Interviewer: The target is a bacterial VOC family protein.

Target sequence: MAHKICHIEIVSHDLEGTKDFYSKVFNWQCNDLMPNYGGWVPAEGELGGGFRVEEKTPELQRTLIYIHVDNIDEMLGTITANGGTQVMPKTKISDEHGSFALFLDPSGTCVGIWSQE

Starting minibinder: SELKKELIELLKNAKSPKEAVQDFFYFVFEKADSPEEAREIYDTFQDFVKENPELKEYLRKNKQLRWAMIHLIKMMNNPELFRFQRREYRSR

This is the structural model for those sequences.
């Protein structure tokens, strides 16, 4: 069974303006989660994401996805065997929120993985 | 530590789990002057959660908060990101 995207981060340089844009244009439900980090969802129960405030730089990656996996260490092994590079190891968030890791795909694009485990 | 004591007092006086989580997030941005202090604050919050069933359940139900928590963890592991996030918040 294919692994699903579980989160999408969109970079913002003006959090309130970004929330307003996506709310007005696409009718997304937007909220604040913490300073410099907003949340969005098209509708309750649908795939949502975050707005992450970042410094403008030419090299800034502006979109980051997280893919749900069953076992992070096993998937990191598969990623590296297939040309990816680990950039952040399995890192526990909390008992409630699971763990995540970050990798670069073979083209150098950063992607996250997440699991409840 | 003085940060740990201050945070625990703030969390004990919160009027709801939602307020406690908000107080924790703002405490990080208001009080942490280094990634190491942010880690101390984060760890103190997680220990407090373990001893507070109502807050633990609130966090379990509010799954979107995990992504904000990940952003804090990234800040604790990336000094440049930490400095930018702190500067952005405090400059307003």

Designer: All the structures and outcomes here are computed predictions, and none has been measured.

Interviewer: What does Leu59Pro+Asn77Ile do to the binder?

Designer: The modelled interface deteriorates sharply, leaving no reliable pose. Leu59 lay against target Glu96 and His97, with a backbone hydrogen bond to His97, and Asn77 touched target Met88. Proline may disrupt the helix, but either change could be responsible.

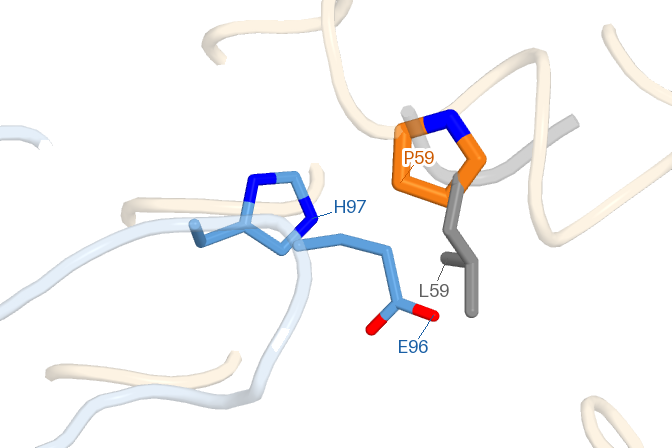
Leu59Pro beside target Glu96 and His97, with the old side chain gray, the new one orange and target residues blue. Each close-up shows one of several predicted models, with close polar atoms joined by dashes; the description keeps to bonds found in a majority of the models.

Interviewer: How about Val49Lys+Arg66Glu?

Designer: The pair is predicted to be harmful. Lys49 gains a salt bridge to target Glu96. However, Glu66 loses arginine's contact with target Trp114 and, despite a hydrogen bond to Ser94, puts negative charge near that same Glu96. Repulsion may outweigh the gains.

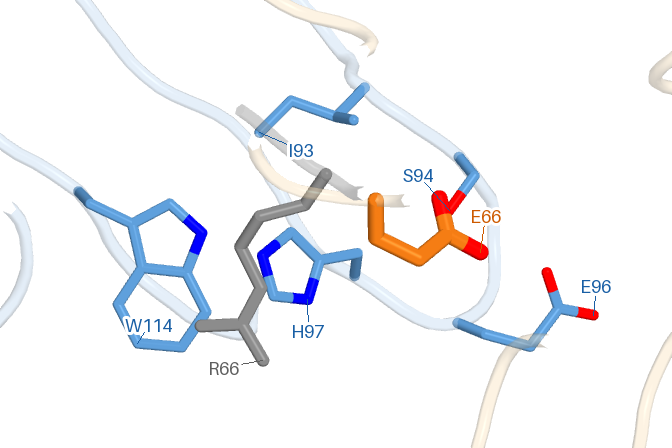
Arg66Glu with target Ser94, Glu96, His97 and Trp114.

Interviewer: And Lys56Met+Asn77Lys?

Designer: This is predicted to be very harmful, and the binder cannot be placed with confidence. Methionine cannot keep Lys56's salt bridge to target Glu96, while Lys77 brings charge to a position facing the target's nonpolar Met88. Either could matter.

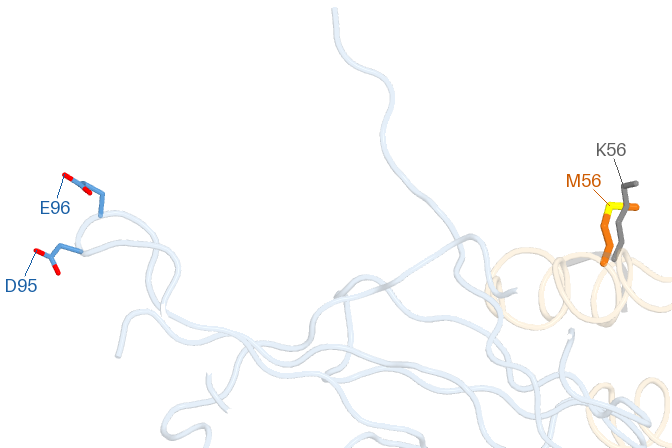
Lys56Met near target Asp95 and Glu96.

Interviewer: What happens with Arg60Lys+Ile70Phe?

Designer: The modelled interface deteriorates. Lys60 touches target Glu96 as arginine did. Phe70 reaches target Met88 and Leu102 but leaves Ile93, and binder Lys74 loses its hold on target Tyr66 and Leu102. The ring may crowd its neighbour.

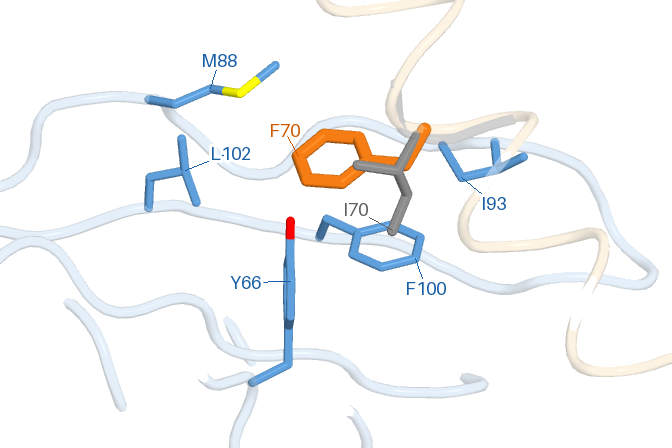
Ile70Phe among target Tyr66, Met88, Ile93, Phe100 and Leu102.

Interviewer: What about Ala68Ile+Met69Thr, in the same helix?

Designer: Together they are predicted to be harmful. Ile68 adds target Leu33 and Tyr37 to alanine's contact with Met34, and Thr69 still meets target Ile93. Yet binder Trp67 loses Tyr37 and binder Leu72 loses Met34, so the branched side chains may disturb the surrounding fit.

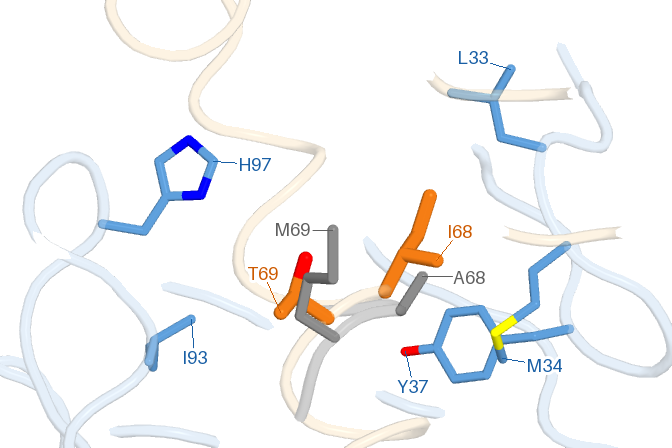
Ala68Ile+Met69Thr with target Leu33, Met34, Tyr37 and Ile93.

Interviewer: How does Gln64Arg+Ala68Pro fare?

Designer: The modelled interface improves, making this the best design so far. Arg64 keeps glutamine's contact with target Leu33, adds Val41 and hydrogen-bonds to the Trp40 backbone. Pro68 rests against target Leu33, Met34 and Tyr37, although binder Lys74 loses its salt bridge to target Glu9. Ile68 reached the same residues, so perhaps proline's compact shape fits better, or perhaps the gain comes from arginine.

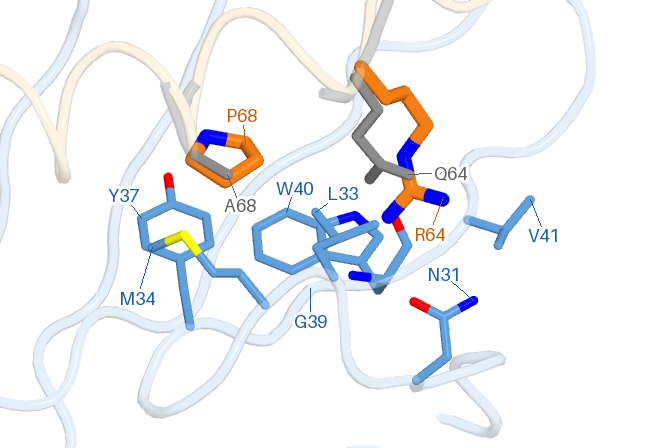
Gln64Arg+Ala68Pro beside target Leu33, Met34, Tyr37, Trp40 and Val41.

Interviewer: On that new background, what does Trp67Phe+Gln85Tyr do?

Designer: The modelled interface deteriorates badly. Trp67 touched target Cys6, His7, Tyr37, Tyr66 and Trp114. The smaller phenylalanine misses Cys6 and Trp114 and has no NH to hydrogen-bond with His7. Tyr85 also gives up glutamine's hydrogen bonds to target Asn36, so both sites lose something.

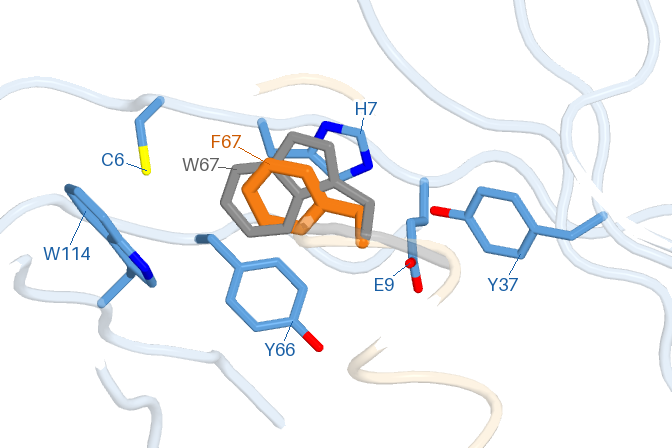
Trp67Phe among target Cys6, His7, Tyr37, Tyr66 and Trp114.

Interviewer: And Lys74Ile alone?

Designer: It is predicted to be harmful. Isoleucine removes a positive charge near target Arg52 and contacts Phe100 as well as Leu102, but cannot make lysine's hydrogen bond to target Tyr66. That polar tip seems worth more than the extra nonpolar contact.

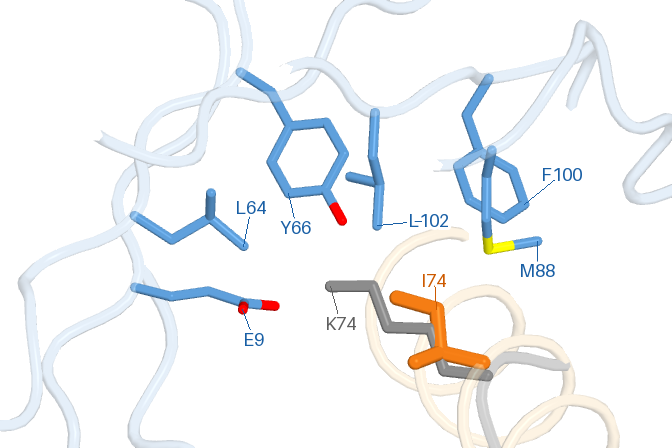
Lys74Ile with target Tyr66, Phe100 and Leu102.

Interviewer: What comes of Ile70Phe+Phe84Leu?

Designer: A large deterioration of the modelled interface. Phe70 again adds target Met88 and Leu102, and binder Lys74 again loses Tyr66 and Leu102, though it regains its salt bridge to target Glu9. The repeat supports the idea of crowding. Meanwhile, Leu84 only grazes target Glu55, where phenylalanine covered Val53, Glu54 and Glu55.

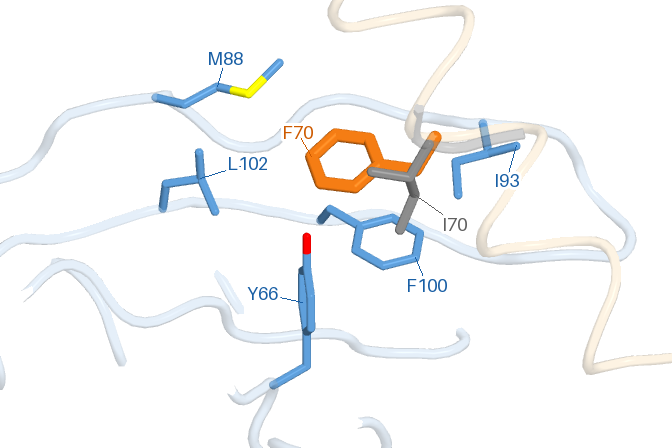
Ile70Phe surrounded by target Tyr66, Met88, Ile93, Phe100 and Leu102.

Interviewer: How about Arg64Gly+Ile73Glu?

Designer: That is predicted to be severely harmful, with no dependable pose. Glycine removes the side chain that reached target Leu33, Trp40 and Val41. Glu73 puts a charge where isoleucine met target Ile93 and Phe100, which is probably costly, though the effects cannot be separated.

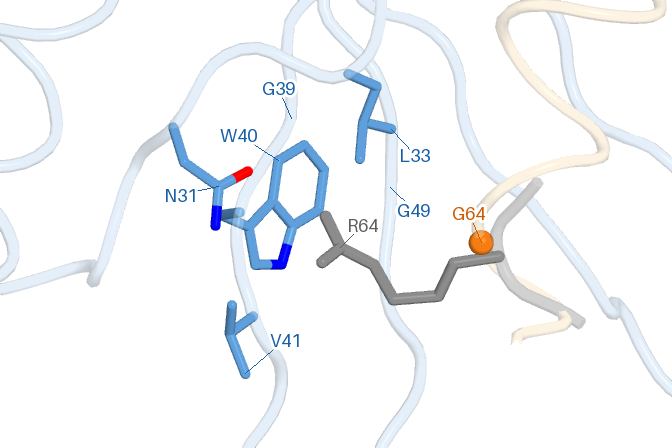
Arg64Gly, with the variant overlaid on the earlier design's pose, near target Leu33, Trp40 and Val41.

Interviewer: What does Lys74Tyr do by itself?

Designer: The modelled interface deteriorates greatly. Tyrosine keeps the contact with target Leu102 but, despite its hydroxyl, loses the hydrogen bond to Tyr66. Contacts shift elsewhere too, with binder Phe25 and Arg64 both leaving target Leu33. Both replacements at this position suggest that a slender, flexible hydrogen-bond donor suits it.

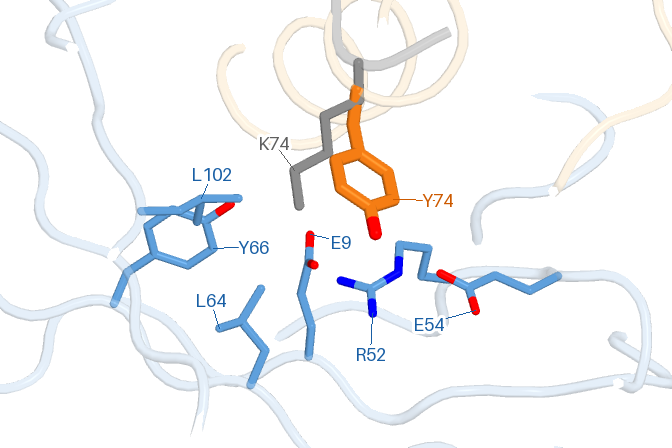
Lys74Tyr with target Glu9, Arg52, Tyr66 and Leu102.

Interviewer: And Glu88Tyr, in the binder's C-terminal helix?

Designer: This one is predicted to be helpful and joins the best design so far. Tyrosine keeps glutamate's contacts with target Asn36 and Val53 and adds a hydrogen bond to the Leu15 backbone. Its longer reach and ability to donate that bond plausibly explain the gain. Binder Phe29 also picks up Asn36, while Phe84 loses Val53.

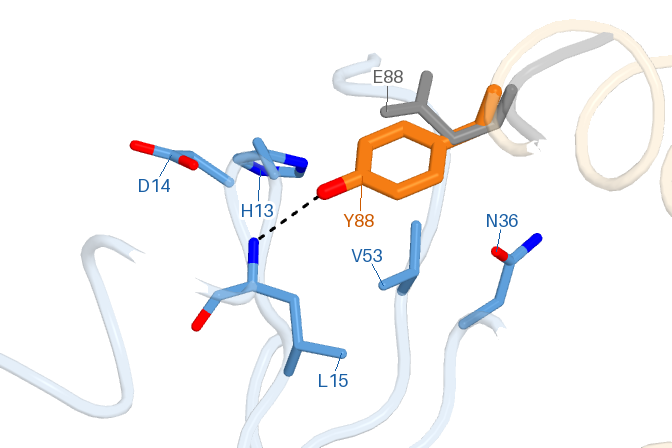
Glu88Tyr beside target Leu15, Asn36 and Val53.

Interviewer: With that in place, what about Phe82Leu+Gln85Asn?

Designer: The pair is predicted to be very harmful. Neither residue at binder position 82 has a lasting target contact, and Asn85 keeps glutamine's hydrogen bonds to target Asn36 and the Val53 backbone. The contacts do not explain this result.

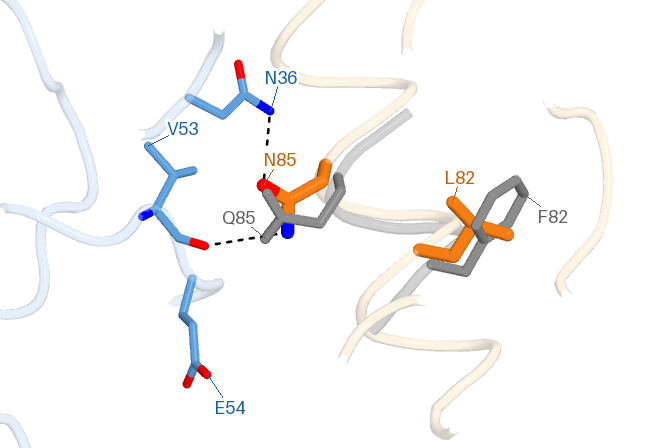
Gln85Asn and Phe82Leu with target Asn36, Val53 and Glu54.

Interviewer: How does Leu59Asn+Trp67Met turn out?

Designer: The modelled interface deteriorates steeply. Asn59 keeps the backbone hydrogen bond to target His97 but no longer packs against it. Met67, like Phe67 earlier, loses target Cys6, Trp114 and the His7 hydrogen bond. Both variants point to tryptophan's importance, although neither isolates it.

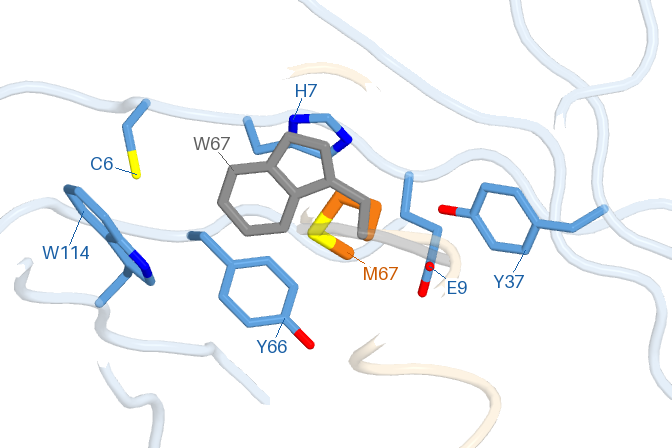
Trp67Met among target Cys6, His7, Tyr37, Tyr66 and Trp114.

Interviewer: What is the effect of Met69Phe+Leu81Lys?

Designer: The modelled interface improves, and both enter the best design so far. Phe69 keeps methionine's contact with target Ile93 and extends to His97. Leu81 only brushed target Glu54, whereas Lys81 forms a salt bridge with it. Broader packing and complementary charge could each contribute.

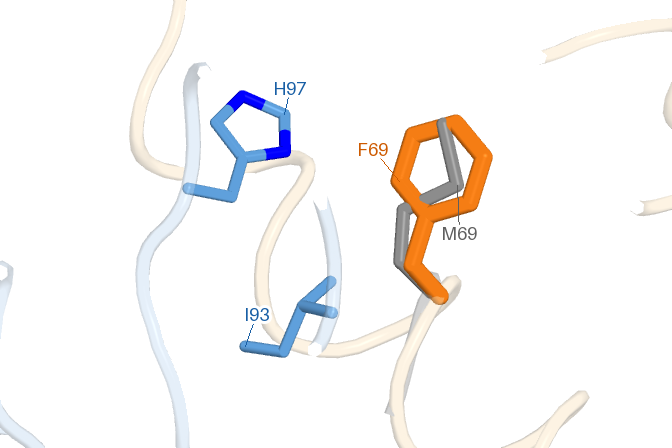
Met69Phe against target Ile93 and His97.

Interviewer: From there, what about Phe84Tyr+Gln85Asn?

Designer: It is predicted to be harmless but brings no gain, so it is not kept. Tyr84 preserves the ring against target Glu54 and Glu55 and adds Val53. Asn85 still hydrogen-bonds to target Asn36 but loses the Val53 backbone. Asparagine is tolerable in this setting, which hints that Phe82Leu mattered earlier, although the backgrounds differ.

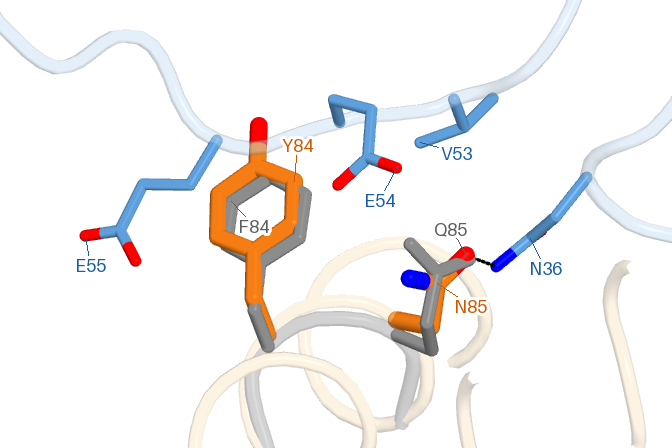
Phe84Tyr+Gln85Asn with target Asn36, Val53, Glu54 and Glu55.

Interviewer: And Phe29Thr+Arg60Val?

Designer: These are predicted to be highly harmful, and no convincing pose emerges. Phe29 covered target Met34, Pro35 and Asn36, and Arg60 lay against target Glu96. Both replacements are shorter and less suited to helices, so lost contact or weakened structure could be the cause.

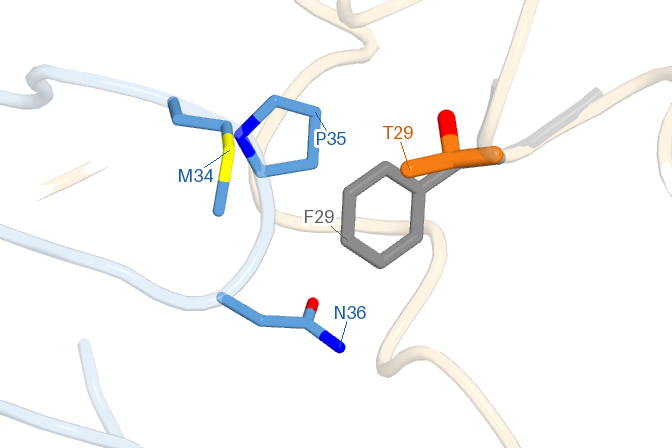
Phe29Thr, with the variant overlaid on the earlier design's pose, beside target Met34, Pro35 and Asn36.

Interviewer: Which design comes out best overall?

Designer: The one carrying Gln64Arg+Ala68Pro+Met69Phe+Leu81Lys+Glu88Tyr. Its modelled interface is confident and greatly improved over the start.

Final sequence: SELKKELIELLKNAKSPKEAVQDFFYFVFEKADSPEEAREIYDTFQDFVKENPELKEYLRKNKRLRWPFIHLIKMMNNPEKFRFQRRYYRSR

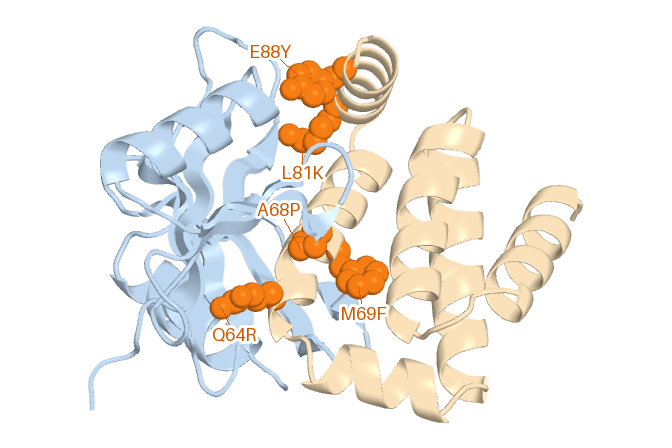
The final complex, with the target pale blue, the binder pale orange and side chains that differ from the start as orange spheres.

Interviewer: So what does this target want from a binder?

Designer: The predictions favor a closely fitted central helix. That means tryptophan at binder position 67 for broad packing and a hydrogen bond to target His7, and isoleucines at 70 and 73 against target Ile93 and Phe100. Lysine at 74 reaches target Tyr66. Pro68 and Phe69 add packing, though each arrived with a partner change, and Pro68's partner, Arg64, has no steady contact in the final model.

Around that helix, they favor aromatic rings at binder position 29, over target Met34 and Pro35, and at 84, along target Glu54 and Glu55. An amide at 85 meets target Asn36, and tyrosine at 88 reaches the target's Leu15 backbone. Positive side chains at binder positions 56, 81 and 87 pair with target Glu96, Glu54 and Glu55 respectively.

They disfavor shrinking those aromatic residues, enlarging Ile70 to phenylalanine, or replacing Lys74 with isoleucine or tyrosine. Less certainly, they argue against negative charge near target Glu96 or against the target's nonpolar patch at Ile93 and Phe100. Extra contact is no guarantee of improvement, especially when neighbouring binder residues lose theirs.